# A minibinder against the RNA polymerase beta subunit

An arginine projects from one helix of the target, offering a binder both a charged tip for hydrogen bonds and a long stem to pack against. The site around it, in a segment of the DNA-directed RNA polymerase subunit beta from Gammaproteobacteria, mixes hydrophobic residues with glutamates.

Target sequence: MQLKQAKKDLSEELQILEAGLFSRIRAVLVAGGVEAEKLDKLPRDRWLELGLTDEEKQNQLEQLAEQYDELKHEFEKKLEAKRRKITQGDDLAPGRAEDC

Starting 81-residue minibinder: SLPSENSPETREIRAIIASFEKANPGDADKALDQIDRLIEKYGLSRKRVLRILALILEDNPGMPFEITNVLIAEYRRILAQ

Folding the sequences together gives this model.
Amino acid sequence: MQLKQAKKDLSEELQILEAGLFSRIRAVLVAGGVEAEKLDKLPRDRWLELGLTDEEKQNQLEQLAEQYDELKHEFEKKLEAKRRKITQGDDLAPGRAEDC
Amino acid sequence: SLPSENSPETREIRAIIASFEKANPGDADKALDQIDRLIEKYGLSRKRVLRILALILEDNPGMPFEITNVLIAEYRRILAQ
Repeated sequence: MQLKQAKKDLSEELQILEAGLFSRIRAVLVAGGVEAEKLDKLPRDRWLELGLTDEEKQNQLEQLAEQYDELKHEFEKKLEAKRRKITQGDDLAPGRAEDC
Repeated sequence: SLPSENSPETREIRAIIASFEKANPGDADKALDQIDRLIEKYGLSRKRVLRILALILEDNPGMPFEITNVLIAEYRRILAQ
């Protein structure tokens, strides 16, 4: 029960940031010369596969992609840490911070 | 749930979100200060703060990339709590 709720809460927070991140990815692609109408016809996961010749915009796109990948890895690590604590049955003492 | 659409709180939050469209690249510290002031003034919950950050990212296509990086880092900091 606790693990299901923790995963649901973390997934909502990831989904919220994901929407904001893909809005920024779209803005970088458009500034880099990709037509907005083309993006609207592609699945969003294909947007990061597009290459840009503008070196600065390509660097920005790569930074956004890296931040998204890092966030997903942090999310999975945080969920695994919570799973371990729940399955061990240990409560964290009030004076000790949980791994957030 | 959010306050009413016409409340002073809602109007102030929307005005701050919209202000990011014309933010200067050097205003990164001011951007975070604005968000911190909202949190303190209205006692914003964790979920509302995350939603506000996401709305800034979504609603401001002209926002400088430096500000985008600062807002993503703040989002990640809150997630780490």

The arginine is target R24, and the binder meets the site with helix 3, helix 4 and the loop between them. All structures and binding outcomes here are computed, with no experiment behind them. Each mutant is made from, and compared with, the best design so far, called the template.

## Helix 3 and the ends of helix 4

In the presence of R46T, K47E and F65L, predicted binding appears greatly diminished. In the template, binder R46 and K47 form salt bridges with target E13 and E12, while binder F65 rests on target Q60, Q63 and L64. The mutant has no reliable pose, but losing positive charge beside glutamates plausibly hurts.

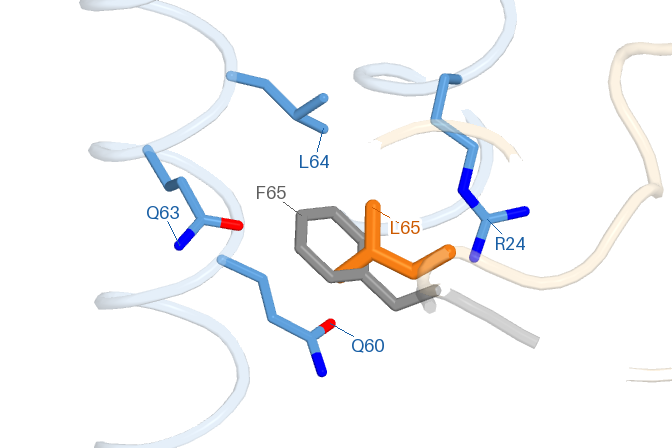
F65L near target R24, Q60, Q63 and L64, with the old side chain gray, the new one orange and target residues blue. The close-ups each come from a single predicted structure, whose polar contacts are dashed; the discussion ignores those that don't recur across predictions.

My read on D36E, P61K and F65D is a large loss in predicted affinity. Binder D36 has no steady partner, and P61 only grazes target R24 and A27. No convincing complex emerges, perhaps because aspartate cannot reproduce the ring's packing against target L64.

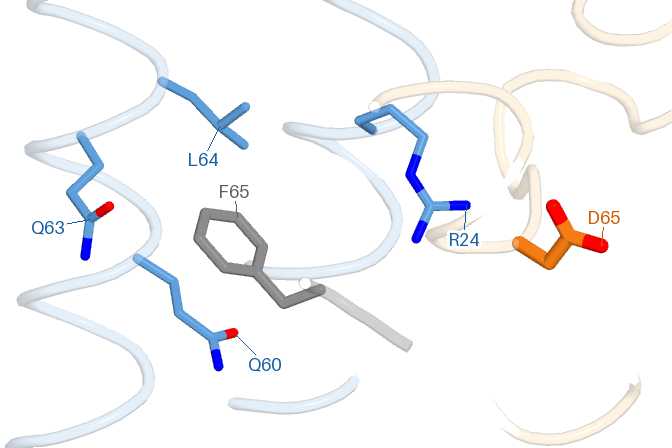
F65D laid onto the template's pose, near target R24, Q60, Q63 and L64.

From what the model says, S19R with A54Y likely diminishes binding sharply. Binder S19 lies outside the interface, whereas A54 sits against target I16. Tyrosine may be too bulky there, though the mutant's placement is too uncertain to tell.

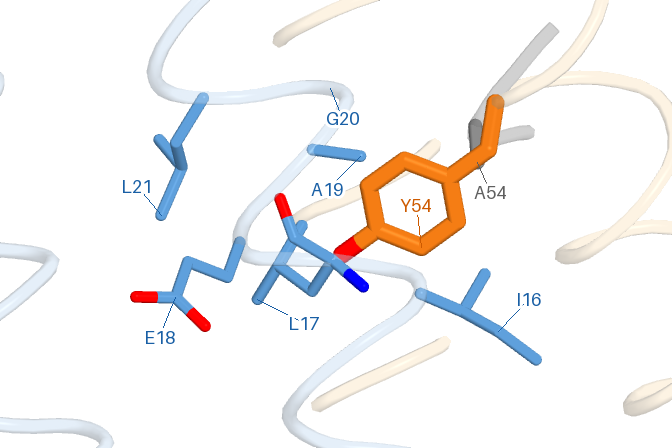
A54Y overlaid on the template's pose, beside target I16, L17 and G20.

L50F with L79F is a probable severe impairment in modelled binding. Both binder leucines lie against target E13, and the backbone of L79 hydrogen-bonds to target K78. Rigid rings might crowd this end of the site, and the mutant finds no dependable fit.

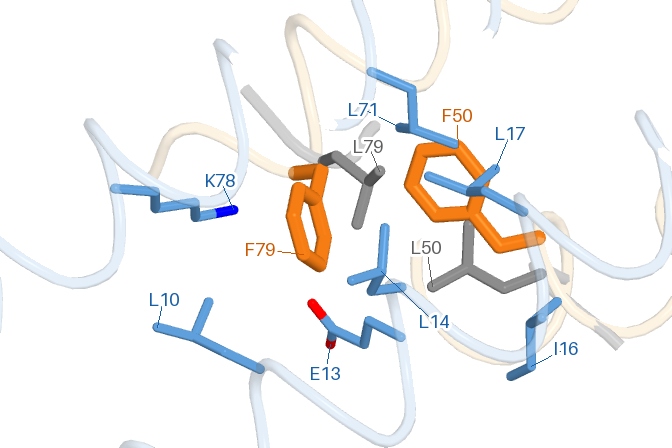
L50F and L79F among target E13, I16, L17 and K78.

As a result of R51L, E58L and R76D, predicted affinity decreases steeply. Binder R51 normally leans on target I16, and binder E58 on target A19, G20 and S23. Binder R76 pairs with target E70 and E74, so reversing its charge could help explain why no clear pose survives.

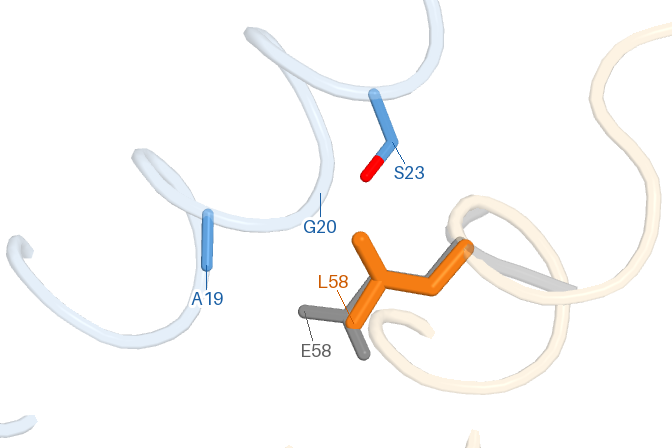
E58L set onto the template's pose, facing target A19, G20 and S23.

## Along the target helix from E13 to R24

With E9D and Y75F present, predicted binding appears enhanced. Binder position 9 makes no steady contact in either form. Binder Y75 hydrogen-bonds to the target backbone at E13 and L17, and phenylalanine gives up that bonding while still packing against target I16 and L17. Burying a hydroxyl may not repay the cost of stripping its water, though neither replacement is tested alone. Both enter the template.

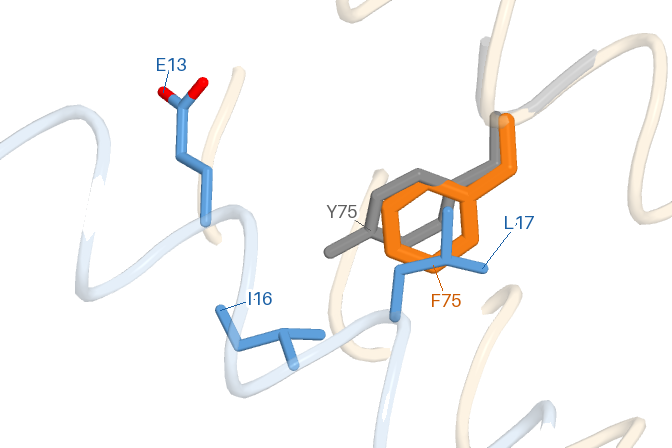
Y75F beside target E13, I16 and L17.

I read S19R, R46F and E58K as a major loss in expected affinity. Phenylalanine cannot keep binder R46's salt bridge to target E13, and lysine reverses the charge facing target A19, G20 and S23. Without a trustworthy pose, their shares remain unclear.

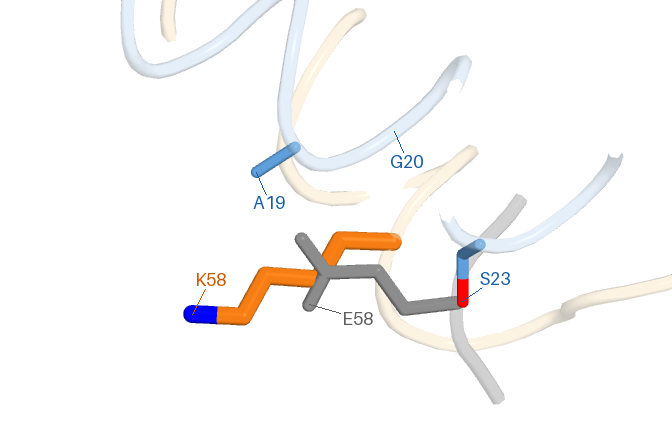
E58K near target A19, G20 and S23.

According to the model, combining A54Y, F65D and L71M likely weakens binding greatly. Binder L71 has no steady contact, but A54 touches target I16, and binder F65 covers target Q60, Q63 and L64. The mutant is not reliably placed, possibly through crowding at one spot and lost packing at the other.

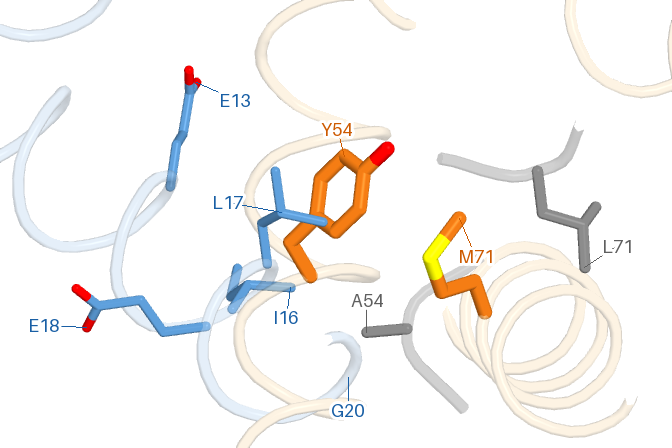
A54Y and L71M laid onto the template's pose, near target I16, L17 and G20.

For R46H, L50E and Q81E, the prediction is a heavy impairment. Binder R46 and L50 both meet target E13, while binder Q81 shares a backbone hydrogen bond with target K78. A mostly neutral histidine and a new carboxylate could turn attraction to target E13 into repulsion, though no firm pose shows it.

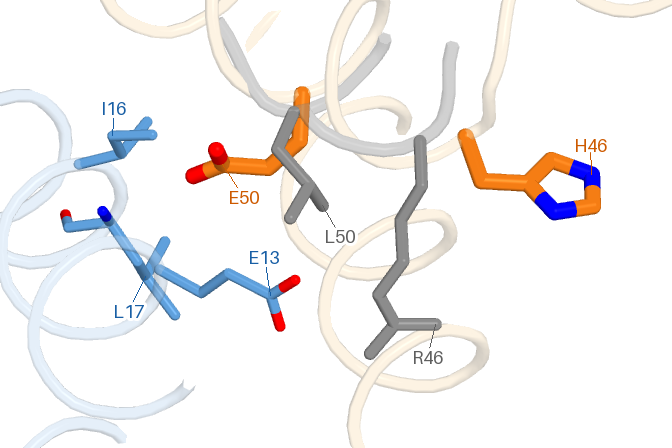
R46H and L50E overlaid on the template's pose, by target E13, I16 and L17.

Following L57F and T68L, computed affinity drops sharply. Binder L57 fits against target G20 and R24, and binder T68 hydrogen-bonds to that arginine. Adding bulk while removing the hydroxyl may account for the lack of a settled complex.

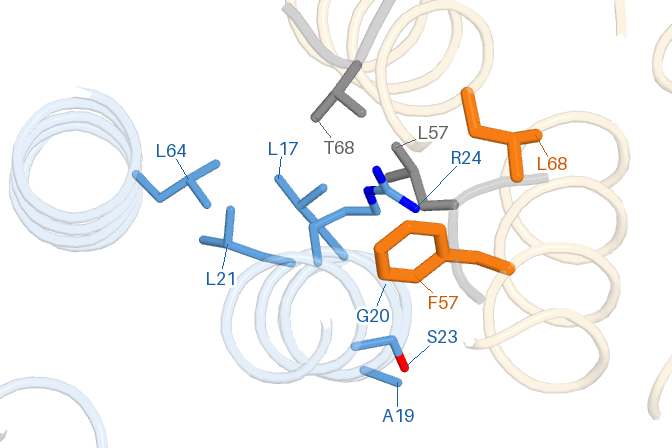
L57F and T68L placed on the template's pose, around target G20, R24 and L64.

In the presence of E58K and I72V, modelled binding appears diminished. Binder K58 keeps glutamate's contact with target S23 but loses target A19 and G20. Valine, like isoleucine, reaches target Q67, although with one carbon fewer. Thinner packing at either position could be responsible.

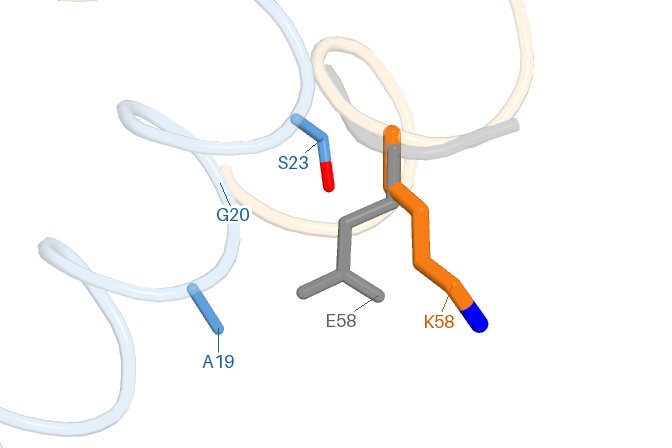
E58K opposite target A19, G20 and S23.

My reading of R46F with L71M is a large fall in predicted affinity. Binder L71 has no regular partner, whereas R46 both lies along target E13 and pairs with its charge. The mutant docks unconvincingly, as might be expected without that salt bridge.

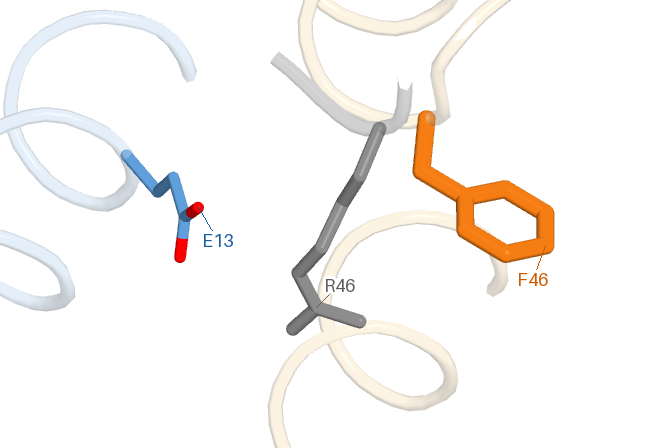
R46F next to target E13.

## The connecting loop and its flanks

The model suggests that L57M, E58N and N60A together diminish binding severely. Binder L57 and E58 cover the surface around target G20, and binder N60 makes a backbone hydrogen bond with target R24. Alanine could retain such a bond, so the contacts do not readily explain the missing pose.

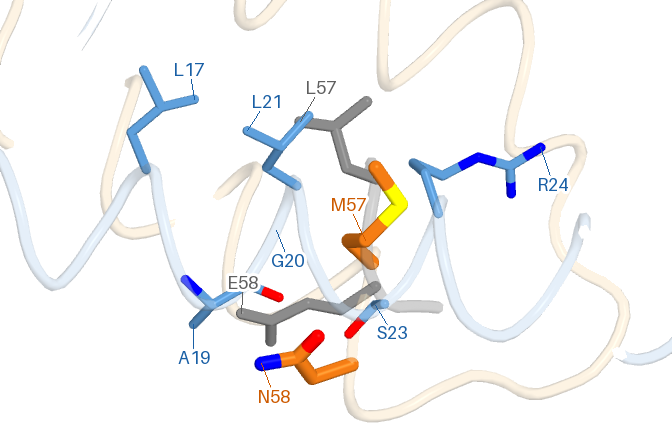
L57M and E58N laid onto the template's pose, near target G20, S23 and R24.

R51Q, P61K and F65E amount to a probable major impairment in computed binding. They alter contacts with target I16, R24 and the patch around L64, leaving no credible pose. An acid again replaces the binder's ring at 65 and may suit that patch poorly.

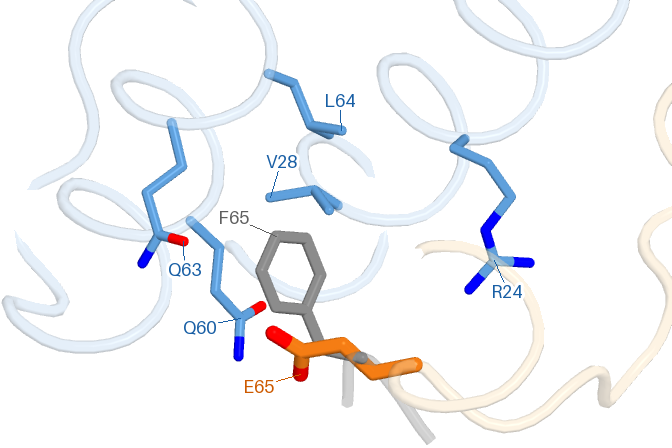
F65E overlaid on the template's pose, near target Q60, Q63 and L64.

## The face of helix 4

As a result of E58K, L71M and E74F, predicted affinity increases. The pose shifts, and binder M71 settles against target L17 and G20, where leucine made no steady contact. Binder K58 only brushes target S23, and binder position 74 stays out of the interface.

Elsewhere, binder K47 gains a salt bridge to target D9 and packing against target E13 and I16. Binder A54, N60 and F65 let go of target I16, R24 and Q63, respectively. The gain may reflect this reseating more than any single side chain. All three replacements join the template.

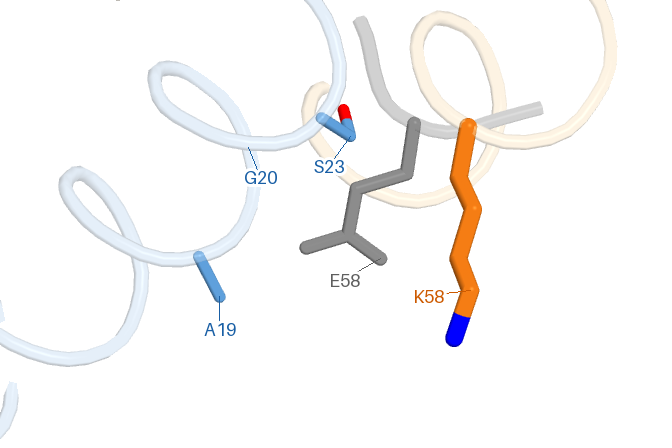
E58K alongside target A19, G20 and S23.

With L50M, K58S and I72V present, predicted binding appears reduced. Binder position 50 trades target E13 for L17, and serine, like lysine, merely skims target S23. Binder V72 keeps target L71 but loses Q67, while binder K47 leaves target I16. New packing of binder F65 against target Q63 and L64 apparently fails to compensate.

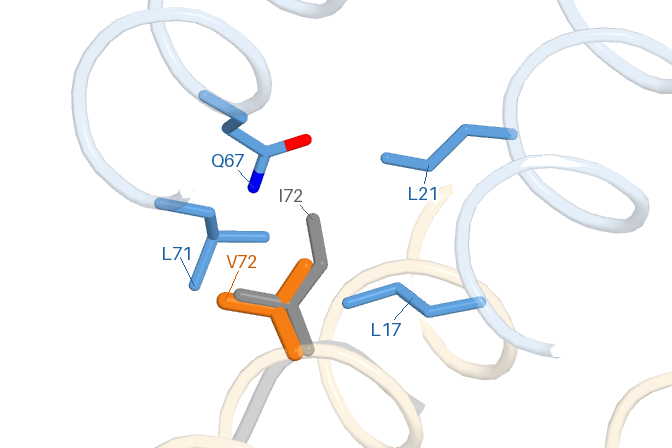
I72V among target L17, L21, Q67 and L71.

I read F75W, I78L and Q81E as a large loss in modelled affinity. Binder W75 keeps phenylalanine's contacts, hydrogen-bonds to target E13 and reaches target L71, E74, F75 and K78. Binder L78 gains a backbone hydrogen bond to target K78, while binder E81 has no steady partner. However, binder L79 loses target F75 and its bond to K78, and binder R46 stops packing against target E13. The larger ring may win its contacts by displacing its neighbors.

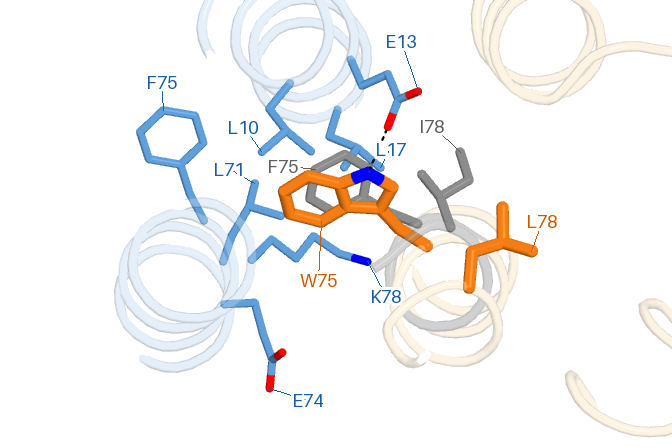
F75W and I78L among target E13, L17, L71, E74, F75 and K78.

From what the model says, M71L with F75Y likely has no real effect on binding. Binder L71 now touches target L17 and G20 just as methionine does, and tyrosine adds target L71 to the ring's contacts. Binder F65 gains packing, while binder R46 and L57 lose some and N69 drops its hydrogen bond to target Q67. These changes may cancel, and the template stays.

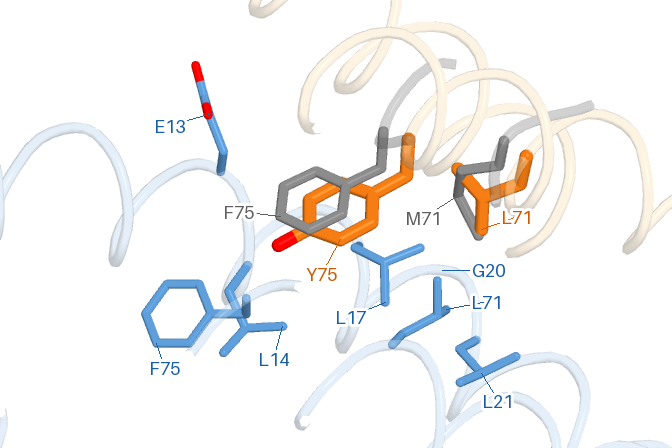
M71L and F75Y near target E13, L14, L17, G20 and L71.

## The whole interface

The best design carries E9D, E58K, L71M, E74F and Y75F, and is predicted to bind far better than the start.

Final sequence: SLPSENSPDTREIRAIIASFEKANPGDADKALDQIDRLIEKYGLSRKRVLRILALILKDNPGMPFEITNVMIAFFRRILAQ

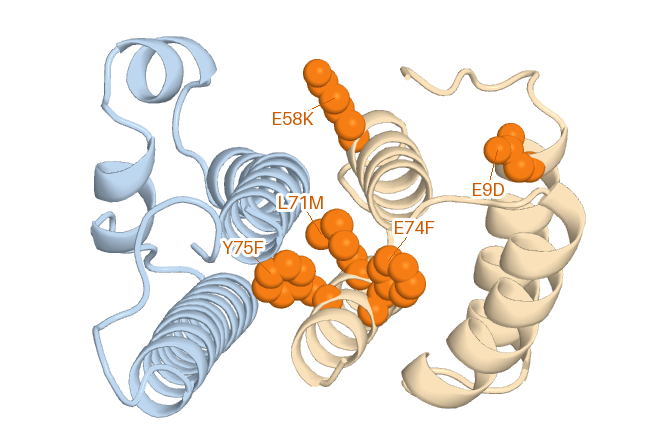
The final complex, with the target pale blue, the binder pale orange and side chains that differ from the start as orange spheres.

The predictions favor a hydrophobic center bordered by positive charge. Binder R46 pairs with target E13, binder K47 with target D9 and E12, and binder R76 with target E70 and E74. Between them, binder L50, L57, I72 and L79 supply medium-sized aliphatic side chains, joined by M71 and F75, for which leucine and tyrosine together do about as well. The binder's loop backbone holds target R24, and binder N69 hydrogen-bonds to target Q67.

Because replacements come in groups, the cautions are inferences. The predictions disfavor removing the binder's salt bridges, placing acids at 50 or 65, and shortening I72. They also disfavor new rings at 50, 54, 57 or 79, and tryptophan at 75, even though it touches more of the target.